Biochemist: A tryptophan lies on a strand of our target, a Pseudomonadota SMI1/KNR4 family protein, facing an antibody Fv.

The target is: MDAFQFNKEVKPLLKGYSVEYSTFANGDFGELERIELEGFNKLATVEFWSEGWIGIDIYDYAGDEQVMNILLSPEEKDLVPKAFEKFLDTLNRNS

The starting Fv is: VH: QVQLVQSGAEVKKPGASVKVSCKASGYTFTGYYMHWVRQAPGQGLEWMGRINPKVDRSKYAPRLQDRVTMTRDTSTSTVYMELSSLRSEDTAVYYCAREELINSIAYWGQGTTVTVSS VL: DVVMTQSPLSLPVTLGQPASISCKSSQSLVNDYGTTFFHWFQQRPGQSPRRLIYKVSTRASGVPDRFSGSGSGTDFTLKISRVEAEDVGVYYCMQATHTPATFGQGTRLEIK

Predicted starting complex, target first:
Amino acid sequence: MDAFQFNKEVKPLLKGYSVEYSTFANGDFGELERIELEGFNKLATVEFWSEGWIGIDIYDYAGDEQVMNILLSPEEKDLVPKAFEKFLDTLNRNS
Amino acid sequence: QVQLVQSGAEVKKPGASVKVSCKASGYTFTGYYMHWVRQAPGQGLEWMGRINPKVDRSKYAPRLQDRVTMTRDTSTSTVYMELSSLRSEDTAVYYCAREELINSIAYWGQGTTVTVSS
Amino acid sequence: DVVMTQSPLSLPVTLGQPASISCKSSQSLVNDYGTTFFHWFQQRPGQSPRRLIYKVSTRASGVPDRFSGSGSGTDFTLKISRVEAEDVGVYYCMQATHTPATFGQGTRLEIK
């Protein structure tokens, strides 16, 4: 999973969210591609580092709580499908 | 490279407020969460909260929630921490600290000494 | 709040010898997604803390390979294979799995 694949395969399954893509150079884990989604009282951040780190953070304004918080190392690629299944489930639960 | 430069030392009386600044450079300011952590004399580290500078949203330690406010100015790449109703127990060095990976503090400012004395 | 308990609190070490610091949490630091937000920081005398190890075992950029981290659940260890003079300082563990983030009380490493 990277930002291109996210835009192709994940984003179309999310309706009603505004989506913003950003790229940041010169990080300690390479180039960062960040995706920010906002809607339904949630702010979600998905981060793809070029060295293979993946981060997901979902904040729910209605409950004032962080409802998803995950950081996957490059060695944890087998966990990525379940992480994005939970991501989609979380963002679509109250849409 | 990444630099976090904080405002100078402050001496305050009990009941006053203090506002500490943290000017960031060497990276895209809005791209990373900024934390505040304090250290009382001879003591360990206490997490105070964090701000997302892109959307100006903050999360505070529950113990400080009623007295702390974190803000930012994107035009100057600066984060602020304001602590009100100061007590002698608030005497500490106050650090700003930037994330790199989610929930992983990477870079620390030089610290700002705040002394609360009657 | 999650209580992080370090031992020892004072650690005098002979140069060139190994050192080991334990950190135990009052509850599991593995979240519902299998992520462990557990980190080590070093604070040299008169300096700000610096990142040392994060996500249990990943060394930060510029940290020598004589430093290693291990552990899981509630029990974590920082090891220095051969202590050097520049390793003097206070070492803190931190958890960020649970809000608020909390630190251990620190371990002061000194040269005998």
């Amino acid at each position: 999973m990277d930002a291109f694949q996210f835009n192709k395969e994940v984003k179309p399954l999310l309706k009603g969210y505004s989506v913003e893509y950003s790229t940041f150079a010169n990080g300690d884990f390479g180039e960062l591609e960040r995706i920010e989604l906002e809607g339904f009282n949630k702010l979600a951040t998905v981060e793809f580092w070029s060295e293979g780190w993946i981060g997901i953070d979902i904040y729910d304004y209605a409950g004032d709580e962080q409802v998803m918080n995950i950081l996957l190392s490059p060695e944890e690629k087998d966990l990525v499908p379940k992480a994005f299944e939970k991501f989609l489930d979380t963002l679509n639960r109250n849409s | 490279q990444v630099q976090l430069v904080q405002s100078g030392a402050e001496v305050k009386k009990p009941g006053a407020s203090v506002k500490v600044s943290c000017k960031a450079s060497g990276y895209t300011f809005t791209g990373y969460y900024m934390h505040w952590v304090r250290q009382a004399p001879g003591q360990g580290l206490e997490w105070m909260g964090r701000i997302n500078p892109k959307v100006d949203r903050s999360k505070y330690a529950p113990r400080l929630q009623d007295r702390v406010t974190m803000t930012r100015d994107t035009s100057t790449s600066t984060v602020y921490m304001e602590l009100s109703s100061l007590r002698s127990e608030d005497t500490a060095v106050y650090y700003c600290a930037r994330e790199e990976l989610i929930n992983s503090i990477a870079y620390w400012g030089q610290g700002t000494t705040v002394t609360v004395s009657s | 709040d999650v209580v992080m308990t370090q031992s020892p609190l004072s650690l005098p070490v002979t140069l060139g010898q190994p050192a080991s610091i334990s950190c135990k949490s009052s509850q599991s630091l593995v979240n519902d997604y299998g992520t462990t937000f557990f980190h080590w920081f070093q604070q040299r005398p008169g300096q700000s803390p610096r990142r040392l190890i994060y996500k249990v075992s990943t060394r930060a950029s510029g940290v020598p390979d004589r430093f290693s981290g291990s552990g899981s659940g509630t029990d974590f260890t920082l090891k220095i294979s051969r202590v050097e003079a520049e390793d003097v300082g206070v070492y803190y563990c931190m958890q960020a799995t649970h809000t608020p983030a909390t630190f251990g009380q620190g371990t002061r490493l000194e040269i005998k």

Structural biologist: All structures and binding changes here are computed, not measured in a laboratory. H: and L: mark the antibody's heavy and light chains, numbered sequentially, and target residues have no prefix. Each design is built on and compared with the best so far, the reference.

Biochemist: L:Y33I would impair recognition of the target. True?

Structural biologist: Not true; predicted recognition stays steady. In CDR-L1, isoleucine keeps tyrosine's contacts with I70 and K86, trading M68 and a hydrogen bond to V67's backbone for K82 and A83. L:T35 also loses its hydrogen bond, but gains elsewhere, including a salt bridge from L:D32 to K86, may compensate. Tyrosine stays.

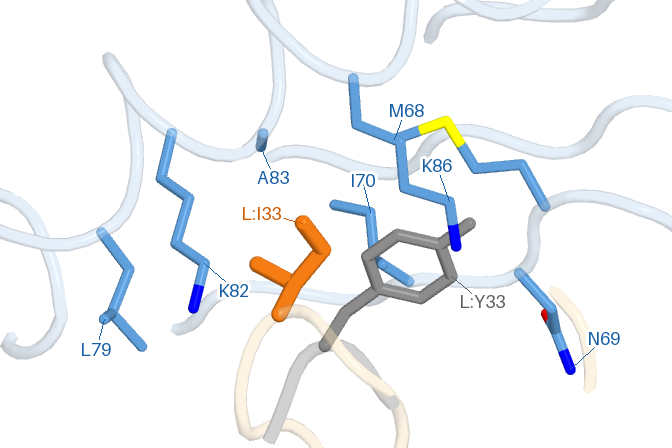
L:Y33I near I70 and K86, with the old side chain gray, the new one orange and target residues blue. Throughout, dashed lines are the polar contacts of just the one model drawn; the discussion ignores those that don't recur across predictions.

Biochemist: I'm deciding whether to order L:K55W. Does it bind better or worse?

Structural biologist: Far worse, by prediction. This CDR-L2 lysine lies against W53 and L71, hydrogen-bonds to L71's backbone and forms a salt bridge with E76. The tryptophan design has no reliable pose, so lost charge and added bulk are only likely causes.

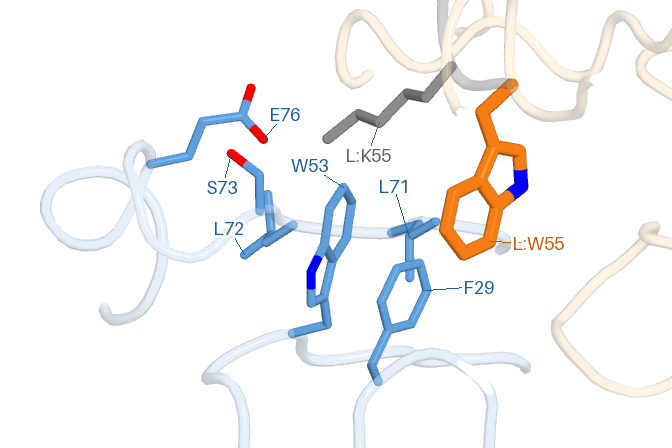
L:K55W with W53, L71 and E76.

Biochemist: Is H:L101D going to bind worse?

Structural biologist: Yes, predicted binding is far worse. The CDR-H3 leucine nestles among F29, W49, W53 and L71. The variant cannot be placed with confidence, but burying a charge among those hydrophobic side chains is probably costly.

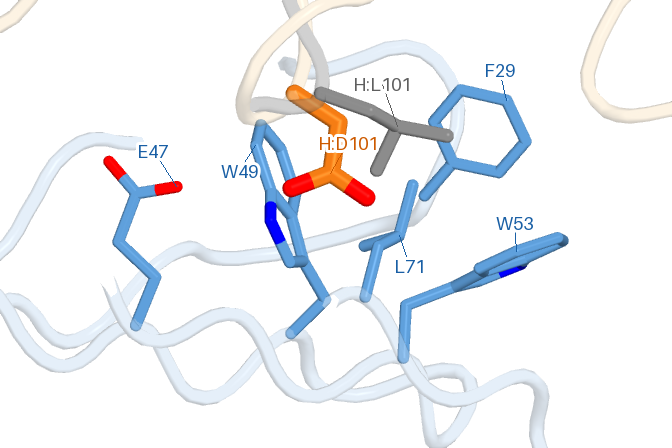
H:L101D laid onto the reference's pose, among F29, W49, W53 and L71.

Biochemist: H:V55I would weaken recognition. True?

Structural biologist: Not true; recognition is predicted to improve, and this becomes the reference. Both residues touch L43 from CDR-H2, while neighboring H:K54 loses its packing against E36. The extra carbon may fill space better, though no new contact explains the gain.

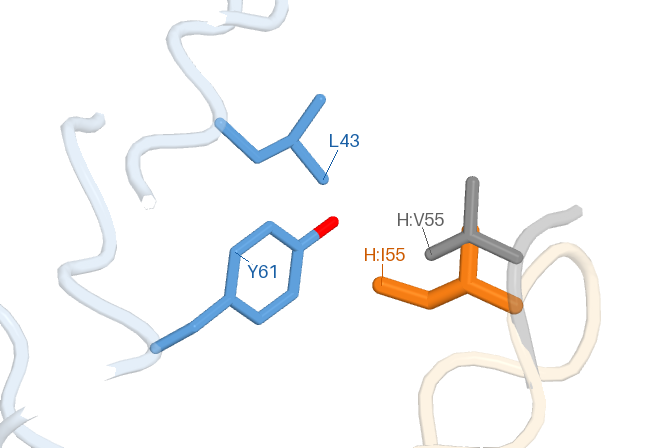
H:V55I beside L43 and Y61.

Biochemist: Suppose I order L:T35Y. Better or worse than the reference?

Structural biologist: Worse; modelled binding drops. Threonine in CDR-L1 rests on L71 and hydrogen-bonds to its backbone. Tyrosine meets I70 and L72 instead, which apparently does not repay the lost bond.

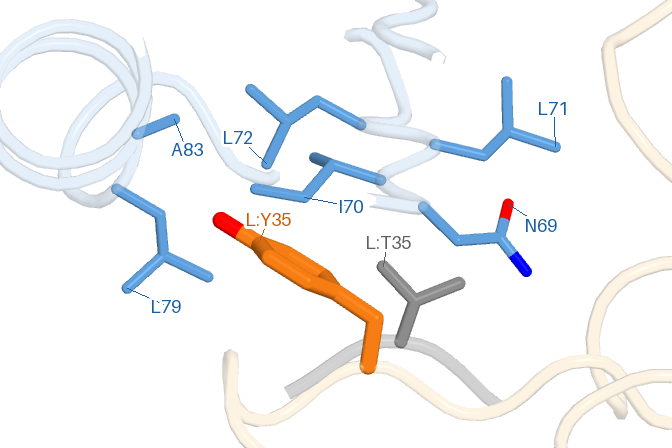
L:T35Y alongside I70, L71 and L72.

Biochemist: Will H:Y107K bind worse?

Structural biologist: Yes, it is expected to. In this reference the CDR-H3 tyrosine only grazes D28, and lysine finds no lasting contact, despite the opposite charge nearby. So small a difference in contacts leaves the drop largely unexplained.

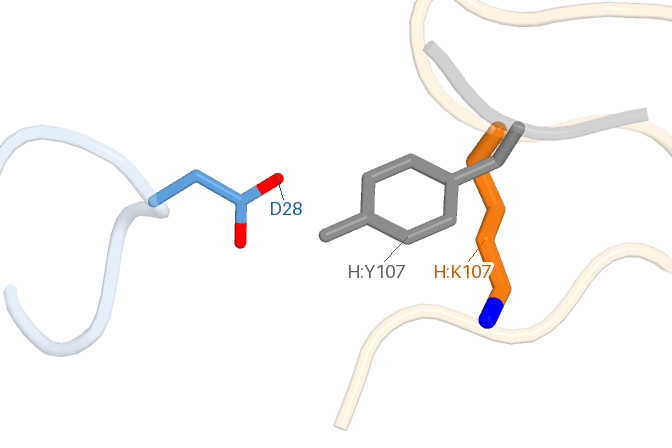
H:Y107K near D28.

Biochemist: H:Y32W would impair recognition. Is that so?

Structural biologist: No, predicted recognition improves greatly. Tyrosine in CDR-H1 touches only W49, whereas tryptophan spans F24, L32 and W49, so its larger ring system probably covers this hydrophobic patch more fully. Elsewhere, H:Y33 gains a hydrogen bond to Q66 and H:I55 reaches Y59 and Y61, while L:F37 loses contact with I70. The reference now carries H:V55I and H:Y32W.

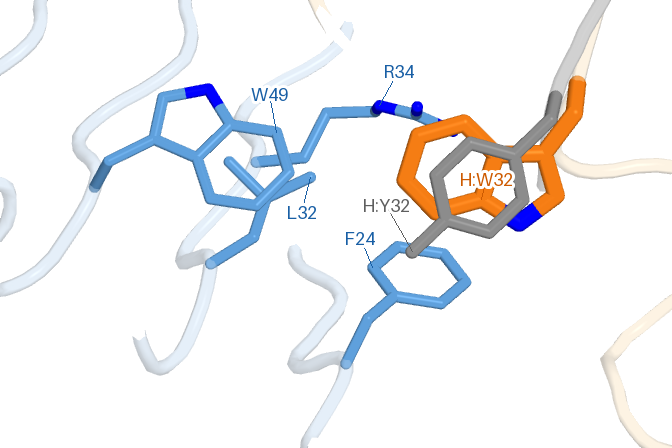
H:Y32W with F24, L32 and W49.

Biochemist: I'm considering L:Y54M. Does it bind better or worse?

Structural biologist: Better; computed binding improves, and the change joins the reference. This framework position lies against F29 with either residue, and H:Y107 regains a hydrogen bond to D28. Flexible methionine may let that region settle more comfortably.

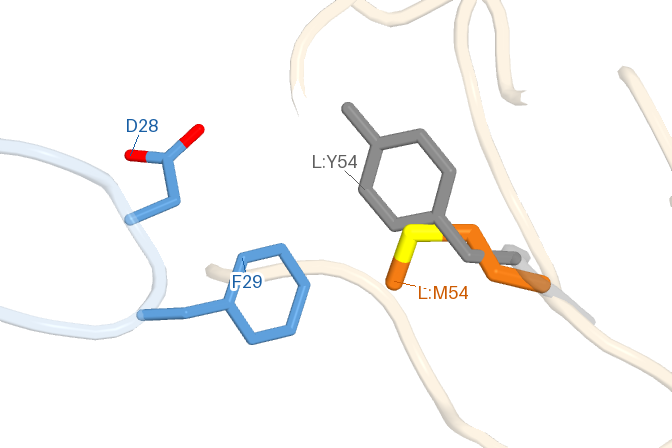
L:Y54M beside D28 and F29.

Biochemist: Is L:Y33F going to bind worse?

Structural biologist: No, about equally in the prediction, so the reference stands. Phenylalanine cannot hydrogen-bond to V67's backbone, but it touches V67 and retains M68, I70 and K86. Together with the isoleucine design, this suggests that the hydroxyl is dispensable.

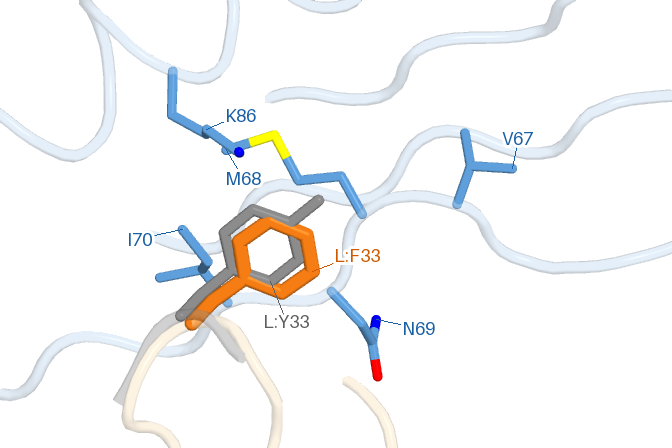
L:Y33F among V67, M68, I70 and K86.

Biochemist: H:G31S would harm recognition. True?

Structural biologist: Not true; modelled recognition holds steady. The backbone hydrogen bond from this CDR-H1 position to R34 survives. Serine picks up F24 as H:T28 lets go of it, plausibly an even exchange. Glycine stays.

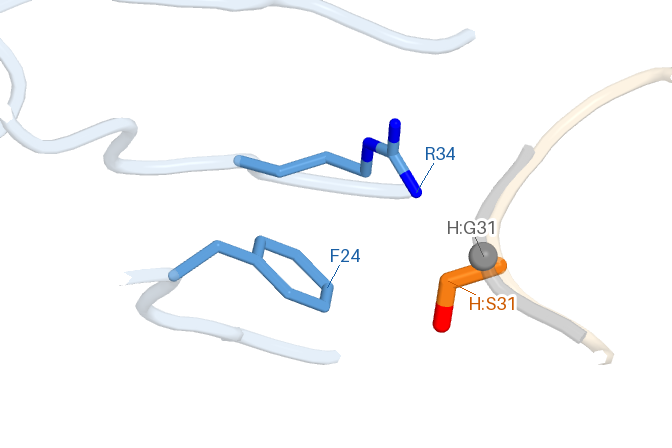
H:G31S near F24 and R34.

Biochemist: If I order L:T58N, should I expect better or worse binding?

Structural biologist: Neither; the prediction is about the same, and threonine remains. Both small polar residues lean on W53 from CDR-L2, and asparagine adds no contact.

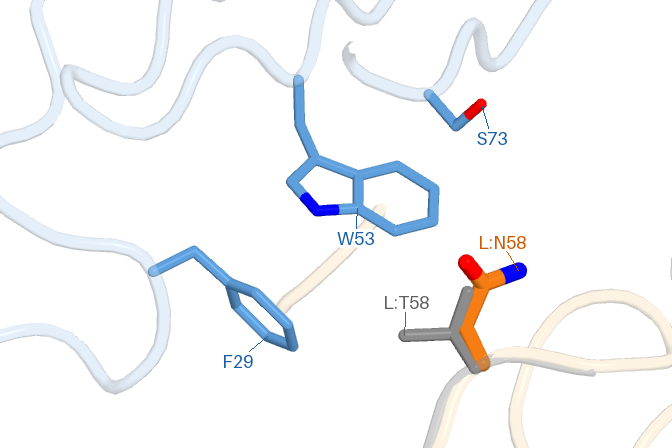
L:T58N with F29, W53 and S73.

Biochemist: Does L:T35S bind worse?

Structural biologist: No, about equally well by prediction, and the reference is unchanged. Serine gives up the packing against L71 but keeps the hydrogen bond to its backbone. Tyrosine loses both, so a short hydroxyl side chain seems to suit this spot.

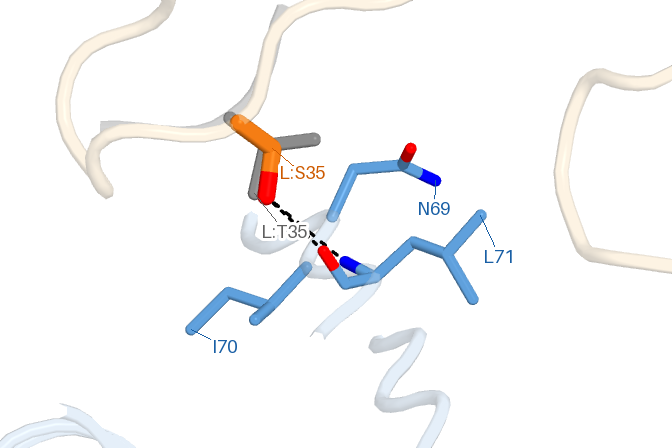
L:T35S alongside N69, I70 and L71.

Biochemist: H:L101N would impair recognition. True?

Structural biologist: True, predicted recognition suffers. Asparagine keeps F29 and L71 and adds a hydrogen bond to D28, but loses W49 and W53. H:W32 also loses W49, and H:E100 loses F29 and W49. The drop is smaller than with aspartate, consistent with a pocket that disfavors polarity, and negative charge even more.

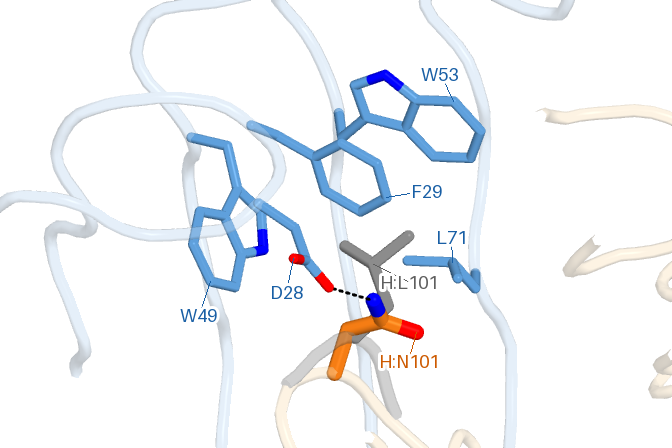
H:L101N with D28, F29, W49, W53 and L71.

Biochemist: I'm weighing an order for L:S61R. Better or worse?

Structural biologist: Neither; computed binding is about the same, so serine stays. Arginine keeps this CDR-L2 position's contact with D28 and adds a salt bridge to it. The cost of desolvating and ordering a long side chain may cancel the attraction.

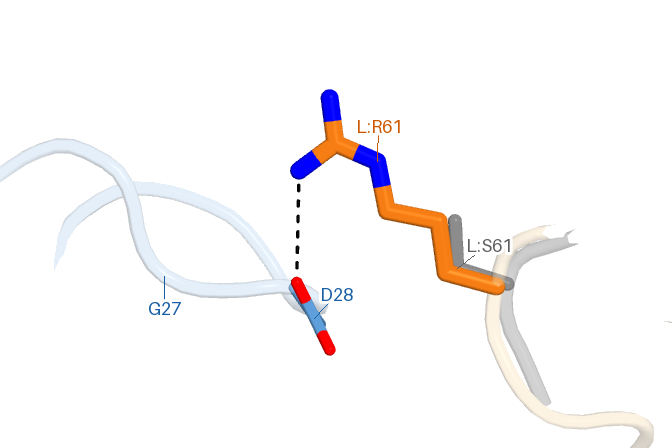
L:S61R near G27 and D28.

Biochemist: Is L:S61A going to bind worse?

Structural biologist: No, it is predicted to bind about equally, and the reference holds. Alanine touches D28 as serine does, suggesting that the hydroxyl contributes little.

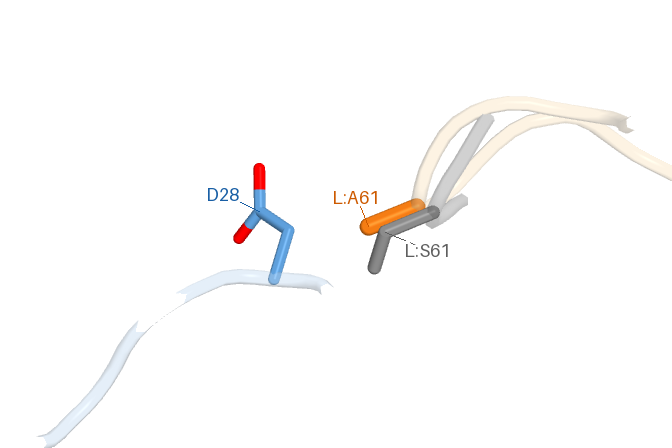
L:S61A beside D28.

Biochemist: Which design ranks highest overall?

Structural biologist: The one carrying H:Y32W, H:V55I and L:Y54M. Its interface is confidently modelled, and its predicted binding is far better than the starting design's.

Its sequence is: VH: QVQLVQSGAEVKKPGASVKVSCKASGYTFTGWYMHWVRQAPGQGLEWMGRINPKIDRSKYAPRLQDRVTMTRDTSTSTVYMELSSLRSEDTAVYYCAREELINSIAYWGQGTTVTVSS VL: DVVMTQSPLSLPVTLGQPASISCKSSQSLVNDYGTTFFHWFQQRPGQSPRRLIMKVSTRASGVPDRFSGSGSGTDFTLKISRVEAEDVGVYYCMQATHTPATFGQGTRLEIK

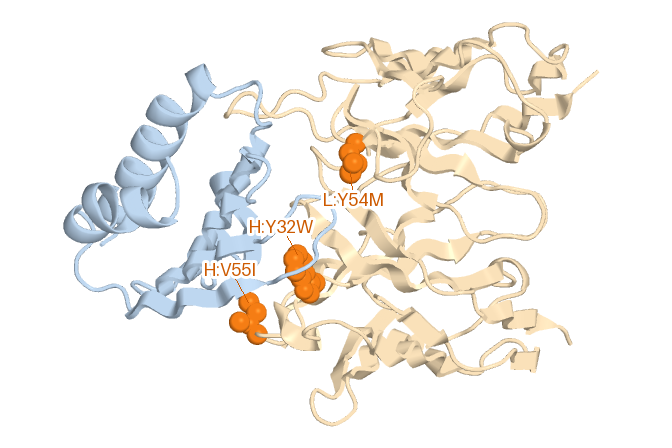
The whole final complex, target pale blue and binder pale orange, with H:Y32W, H:V55I and L:Y54M as orange spheres.

Biochemist: So what does this target want from a binder?

Structural biologist: The predictions favor hydrophobic coverage of its aromatic surface: H:L101 among F29, W49, W53 and L71, and the broad ring of H:W32 across F24, L32 and W49. Aliphatic H:I55 against L43 and flexible L:M54 against F29 help further. Around these, they favor positively charged L:K55 by E76, a small hydroxyl residue like L:T35 for L71's backbone, and H:Y107 rather than lysine near D28.

They argue against polar or acidic replacements for H:L101, and against bulky aromatics in place of L:K55 or L:T35. L:Y33, L:T58, L:S61 and H:G31 tolerate the changes tried, and even an added salt bridge there brings no predicted gain.